On the KTSC domain-containing protein from Pseudomonadota, this antibody Fv covers a run of glutamates and a neighbouring patch where a phenylalanine and an isoleucine lie among polar side chains.

Target: MDMKRIHSGRLRAIGYDARGRQLQVELDDGTVLLYANVGDEIWRRFSSSGSAWSYYRDNIEEEFAARRITGGNADEPKKNPLDDLWQKP

Starting Fv: VH: QVQLVQSGAEVKKPGASVKVSCKASGYTFTLHFIHWVRQAPGQGLEWMGYIITIDGYASYHQNFKDRVTMTRDTSISTAYMELSRLRSDDTAVYYCARTDKRLKGARAFAIWGQGTTVTVSS VL: DIVMSQSPSSLSASVGDRVTITCKSSQSIFDSLYKRNRLAWYQQKPGKSPKLLIYWASTRASGVPDRFSGSGSGTDFTLTISSLQPEDFATYYCQQSLSGTTFGQGTKLEIK

This is the structural model for those sequences.
Amino acid sequence: MDMKRIHSGRLRAIGYDARGRQLQVELDDGTVLLYANVGDEIWRRFSSSGSAWSYYRDNIEEEFAARRITGGNADEPKKNPLDDLWQKP
Amino acid sequence: QVQLVQSGAEVKKPGASVKVSCKASGYTFTLHFIHWVRQAPGQGLEWMGYIITIDGYASYHQNFKDRVTMTRDTSISTAYMELSRLRSDDTAVYYCARTDKRLKGARAFAIWGQGTTVTVSS
Amino acid sequence: DIVMSQSPSSLSASVGDRVTITCKSSQSIFDSLYKRNRLAWYQQKPGKSPKLLIYWASTRASGVPDRFSGSGSGTDFTLTISSLQPEDFATYYCQQSLSGTTFGQGTKLEIK
Repeated sequence: MDMKRIHSGRLRAIGYDARGRQLQVELDDGTVLLYANVGDEIWRRFSSSGSAWSYYRDNIEEEFAARRITGGNADEPKKNPLDDLWQKP
Repeated sequence: QVQLVQSGAEVKKPGASVKVSCKASGYTFTLHFIHWVRQAPGQGLEWMGYIITIDGYASYHQNFKDRVTMTRDTSISTAYMELSRLRSDDTAVYYCARTDKRLKGARAFAIWGQGTTVTVSS
Repeated sequence: DIVMSQSPSSLSASVGDRVTITCKSSQSIFDSLYKRNRLAWYQQKPGKSPKLLIYWASTRASGVPDRFSGSGSGTDFTLTISSLQPEDFATYYCQQSLSGTTFGQGTKLEIK
């Protein structure tokens, strides 16, 4: 699946595999999540949204359960210490 | 007002099938999954699966995968759950349920149908 | 599946009592995106649908009296009713929603 770099809220990359109905997202802390059962219509709306972060929270994260991927990653992604200084508490 | 209104009680014999309906109103039907949860007499809640209402794709819990079919008709904002090859231990109240985006992503069931009693007896 | 175990299975209490119900998950249900635990509590009265009480472990749903509170983190969670009222006699369920959806087996609260 091709990953597309974006900057919307905490989202930093998104990708979709239509055959597998899989959506992959990368967050600003390096976390990579996989969502199963995501169809073409949700992907079309998500990837074309002017507010991808809002769409993600309202329509993907709310309804689909995430599976954490450990690609190049152990149990948790290594956090950049400066990320905590820029995130709201 | 957001509502889920279910079909009426059913009495079935072992080996038959039952199809329960869940009619949605007060919101855009295709924006939310419909989940199905059942409860046997005197027992707890058991999640059965969900249907993605926008495209009709269904995901089933392993315990029901071979016997359950979930469908929907977007033209009448209605979801359906069909359970086949009924057994006496399928006697339960069957609920449809929905999350609520106003819970800020909590994935909790704020909206429930009234339940449909299915009794399976010889 | 993440298993949710409630304790006790049943209890009897009097109006005005402080009641605590516990729920334990078989693994952490902490959501690292929201920095919160994906735990909900439901109340169910006989013949009625479940009613959402608490979500995000500690946030009360709209219209839920403030005598209901939730706490806990990781794998150990509690629902507390600070002063039991006659209308609180019901069965209570916890639910995780981090990985799929799993309910606890329920805790029946009866009048003494």

HC and LC mark the antibody's heavy and light chains, each numbered sequentially. All structures and binding effects here come from computation rather than experiment. Each round mutates the best design so far, called the parent.

What does HC K101Y do, given that this CDR-H3 lysine only grazes target D58 and E62? The variant is predicted to bind far more weakly. It cannot be placed reliably on the target; perhaps a positive charge matters near these acids even without close contact.

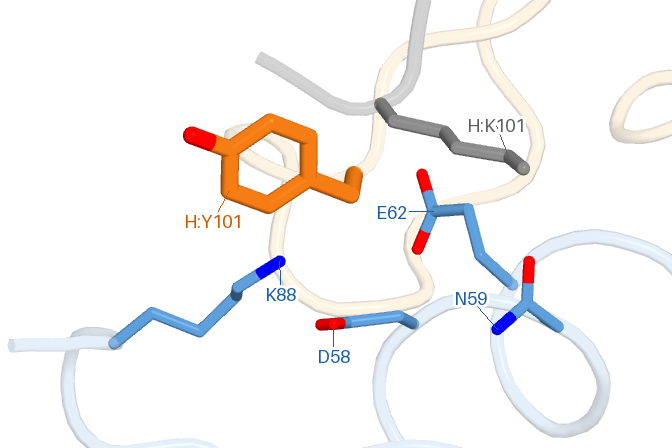
HC K101Y near target D58, N59, E62 and K88, with the old side chain gray, the new one orange and target residues blue. Only one of the repeated predictions is pictured each time, with dashes for its possible hydrogen bonds; the discussion ignores those that don't recur across predictions.

HC F33, in CDR-H1, rests against target E63 and F64 and hydrogen-bonds to E63 through its backbone, while HC R107 lies against target E62. How do HC F33W and R107Y fare together? They bring a large predicted loss. No dependable pose emerges, and the effects of added bulk and lost charge cannot be separated.

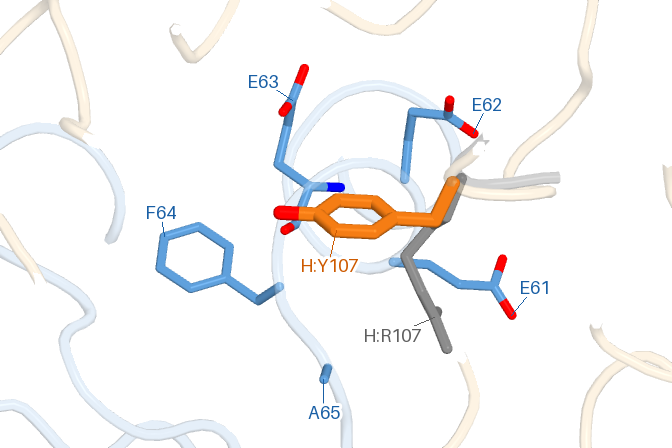
HC R107Y, overlaid on the parent's pose, beside target E61 through A65.

What follows from HC G105W, where the glycine's backbone hydrogen-bonds to target E62? By the model, this variant is less likely to bind. Its placement is uncertain, but tryptophan may crowd the loop or disfavour a shape that glycine allows.

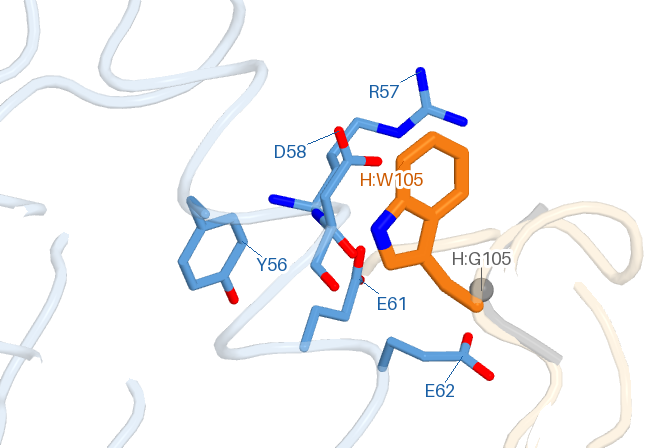
HC G105W, overlaid on the parent's pose, near target D58, E61 and E62.

How does HC F33I compare, replacing the ring that meets target E63 and F64? It is expected to be a much weaker binder. With no reliable pose, one can only infer that a branched side chain substitutes poorly for a flat ring.

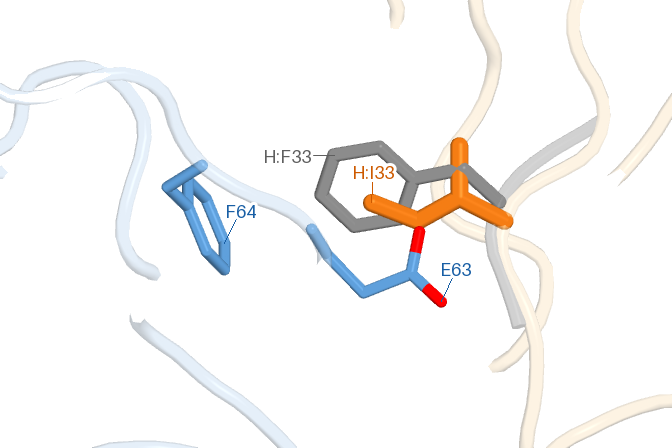
HC F33I, overlaid on the parent's pose, with target E63 and F64.

HC T99 hydrogen-bonds to target E63, so what comes of T99R? Predicted binding is about unchanged, and the starting design remains the parent. The pose shifts and the arginine only brushes E63, suggesting that an opposite charge adds little without suitable geometry.

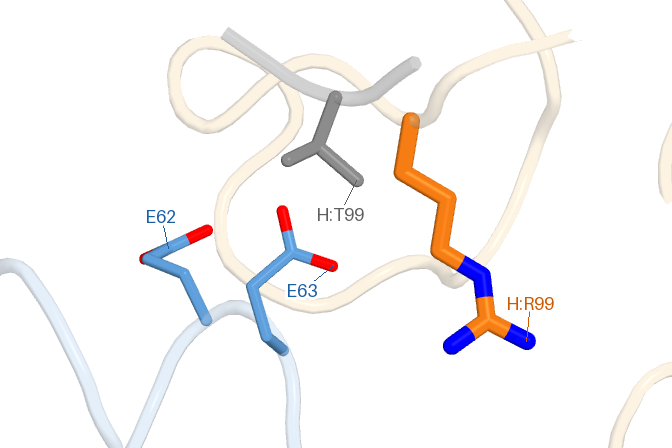
HC T99R beside target E62 and E63.

HC K104 grazes target E62, and LC L33, in CDR-L1, leans on target L27. What happens with HC K104R and LC L33V together? The pair is predicted to boost binding greatly, and this variant becomes the parent.

In a shifted pose, HC R104 hydrogen-bonds to the backbone of target L85 and lies against W86. LC V33 meets target L33 and A66, and its backbone bonds to target N80. LC Y34 and K35 also gain contact with target L82 and N80, respectively. Engaging this C-terminal stretch probably explains the gain, though neither mutation can be credited alone.

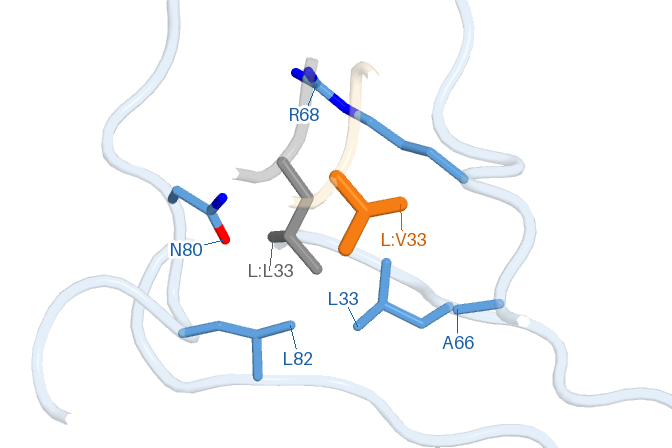
LC L33V among target L33, A66, R68, N80 and L82, with the old binder overlaid on the new pose.

What about LC Y34L, at a tyrosine that touches target L82 and forms hydrogen bonds with target N80 and the backbone of E61? The result is a predicted loss. Leucine scarcely reaches E61, the pose moves, and contacts with target N80 and W86 drop away. The tyrosine's length and hydroxyl may help hold the binder in register.

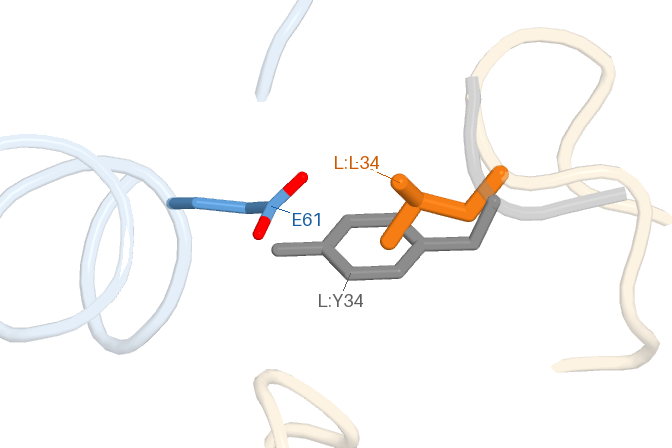
LC Y34L near target E61, with the old binder overlaid on the new pose.

LC K35 sits against target N80. What does K35R change? The variant is predicted to bind more tightly and takes over as parent. Arginine keeps the N80 contact and adds a salt bridge to target D83, while LC Y34 picks up target W86. The broad guanidinium group plausibly reaches the carboxylate more easily than lysine's amine.

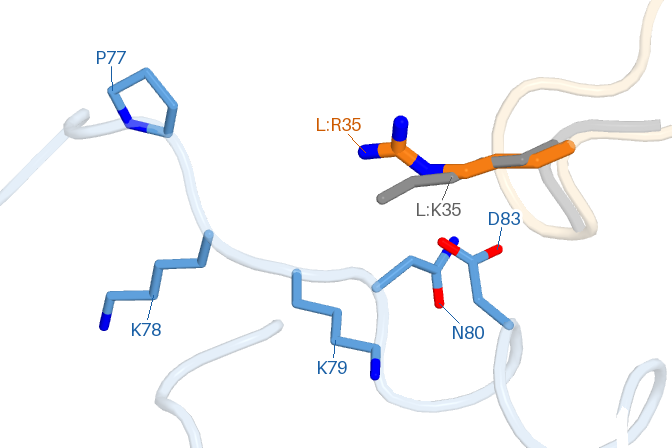
LC K35R with target P77 through N80 and D83.

How does the design respond to HC R104G, where the arginine lies against target W86? The mutation is predicted to diminish binding. Glycine makes no lasting contact, and as the pose shifts, LC Y34 and R36 also leave W86. The arginine seems to support the wider hold on that helix.

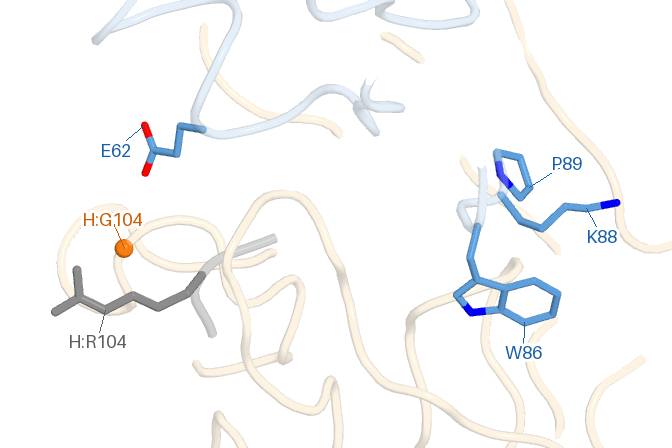
HC R104G near target E62, W86, K88 and P89.

In CDR-H2, HC D55 forms a salt bridge with target R21. What is the effect of D55L? The model makes this variant far less likely to bind. It finds no trustworthy pose, probably because leucine, though similar in shape, offers the arginine no charged partner.

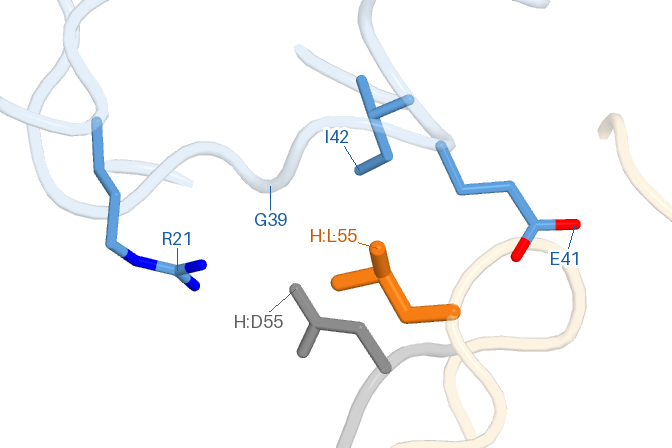
HC D55L with target R21, G39, E41 and I42.

And HC I52S, at a residue nestled against target N37 and F64? A much weaker binder is expected. The complex cannot be modelled with confidence; small, polar serine would presumably leave a gap over F64.

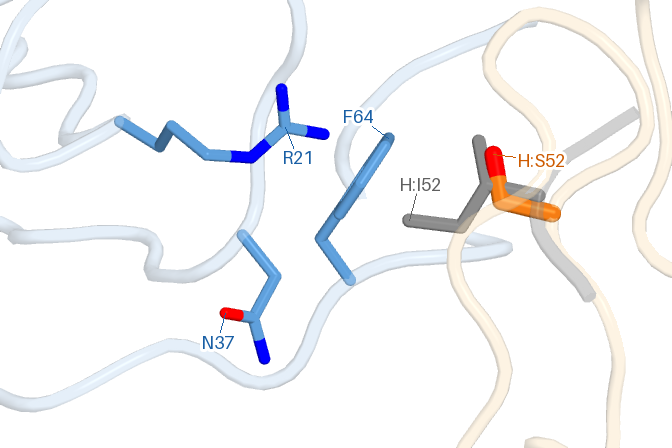
HC I52S beside target R21, N37 and F64.

HC L31 makes only glancing contact with target N59 and E63. Where does L31K lead? It gives a predicted gain and is carried forward. Lysine merely skims target D58, N59 and E63, so direct contacts do not explain the result, although longer-range attraction to this acidic surface might.

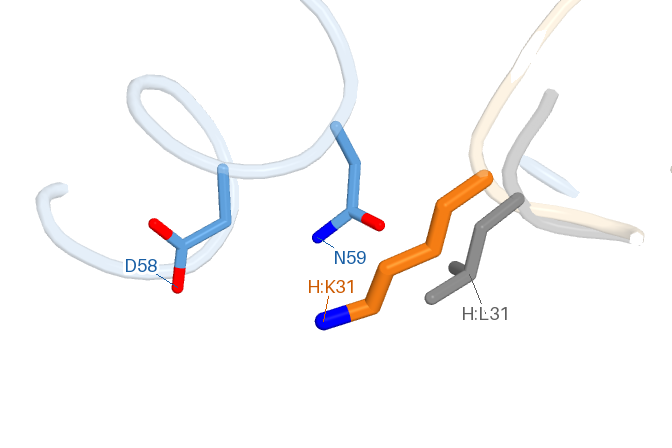
HC L31K near target D58 and N59.

With HC R107 now resting on target A65, what does R107L do? Binding is predicted to weaken sharply. Leucine touches target E63 and A65, and other HC contacts appear, but LC Y34 loses its hydrogen bond to the backbone of target E61. The added contacts apparently cannot offset that loss or the removal of a positive charge near the glutamates.

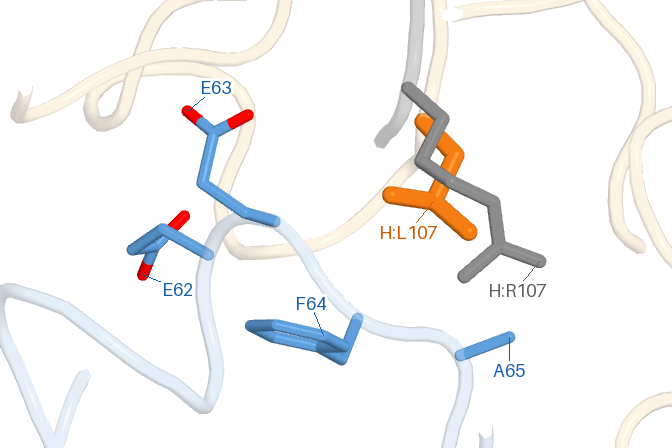
HC R107L with target E62 through A65.

How does HC R107V fare at the same spot against target A65? It too is a large predicted loss. This time no pose is dependable, and both results fit a need for arginine's charge or reach.

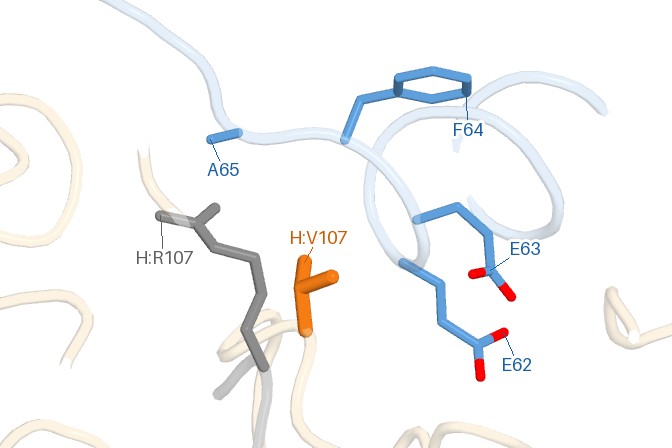
HC R107V with target E62 through A65.

HC F33 still meets target E63 and F64, with its backbone bond to E63. What comes of F33L? By the model, binding becomes far less likely. The variant has no reliable placement, suggesting again that hydrophobicity alone cannot replace the ring.

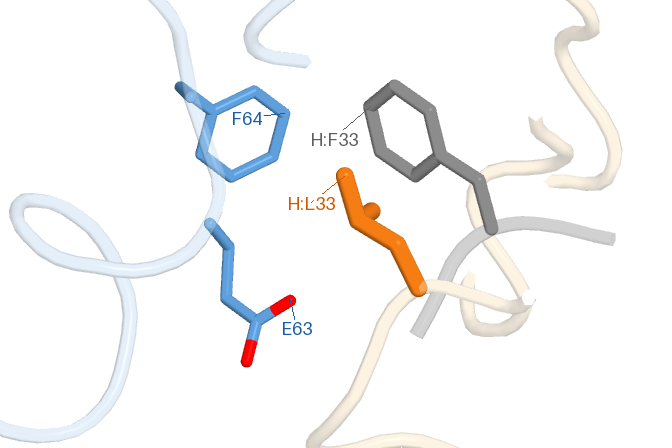
HC F33L beside target E63 and F64.

What if HC K31D, at the lysine skimming target D58, N59 and E63, is combined with HC F33H, at the ring against target E63 and F64? The variant is predicted to bind far more weakly.

Histidine keeps the ring's contacts and adds a hydrogen bond to the backbone of target E63, while aspartate only brushes target N59 and E63. Elsewhere, HC R104 lets go of target L85, and LC V33 loses its bond to target N80. Repulsion of the aspartate or the more polar ring could be responsible; this round does not separate them.

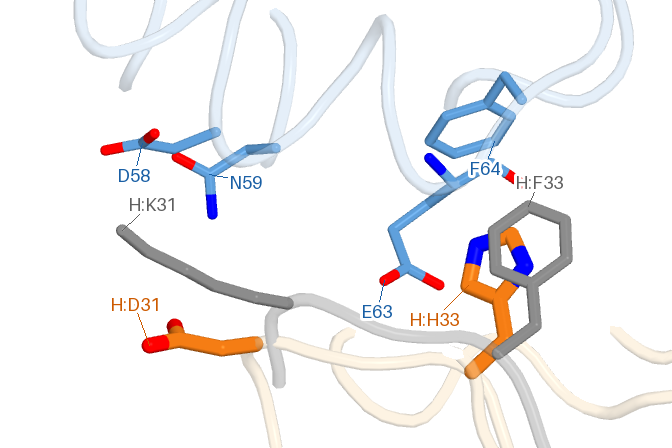
HC F33H and K31D with target D58, N59, E63 and F64.

The best design overall carries HC L31K and K104R with LC L33V and K35R. It is expected to be a much stronger binder than the start, and its interface is modelled with confidence.

Final Fv: VH: QVQLVQSGAEVKKPGASVKVSCKASGYTFTKHFIHWVRQAPGQGLEWMGYIITIDGYASYHQNFKDRVTMTRDTSISTAYMELSRLRSDDTAVYYCARTDKRLRGARAFAIWGQGTTVTVSS VL: DIVMSQSPSSLSASVGDRVTITCKSSQSIFDSVYRRNRLAWYQQKPGKSPKLLIYWASTRASGVPDRFSGSGSGTDFTLTISSLQPEDFATYYCQQSLSGTTFGQGTKLEIK

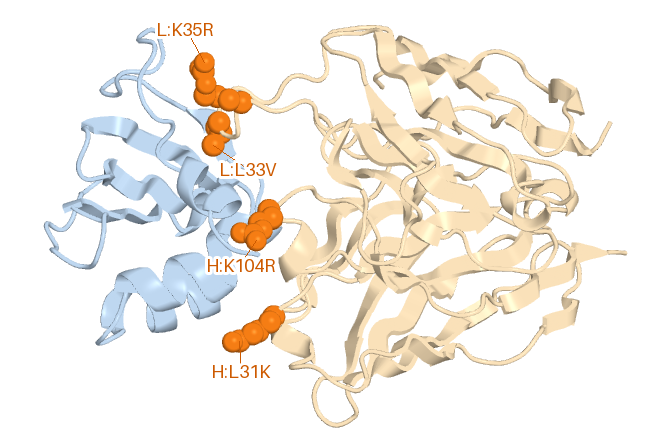
The whole final complex, with the target pale blue, the binder pale orange and side chains that differ from the start as orange spheres.

The predictions favor a binder that surrounds target E63 and F64 with a hydrogen-bonding histidine at HC 32, phenylalanine at HC 33 and a hydrophobic isoleucine at HC 52. Alongside, HC Y50 bonds to target N37, HC I54 covers target I42, and an acidic HC 55 pairs with target R21. Positive side chains are preferred at HC 31, 101 and 107, near the acidic stretch, though adding one at HC 99 brings no predicted benefit.

They also favor a hold on target N80 through W86, using arginines at HC 104 and LC 35, valine at LC 33 and tyrosine at LC 34, with LC R36 and W56 against target W86. By these predictions, the things to avoid are aliphatic replacements at HC 33, 55 and 107 or LC 34, a bulky residue at HC 105, and very small side chains at HC 52 and 104.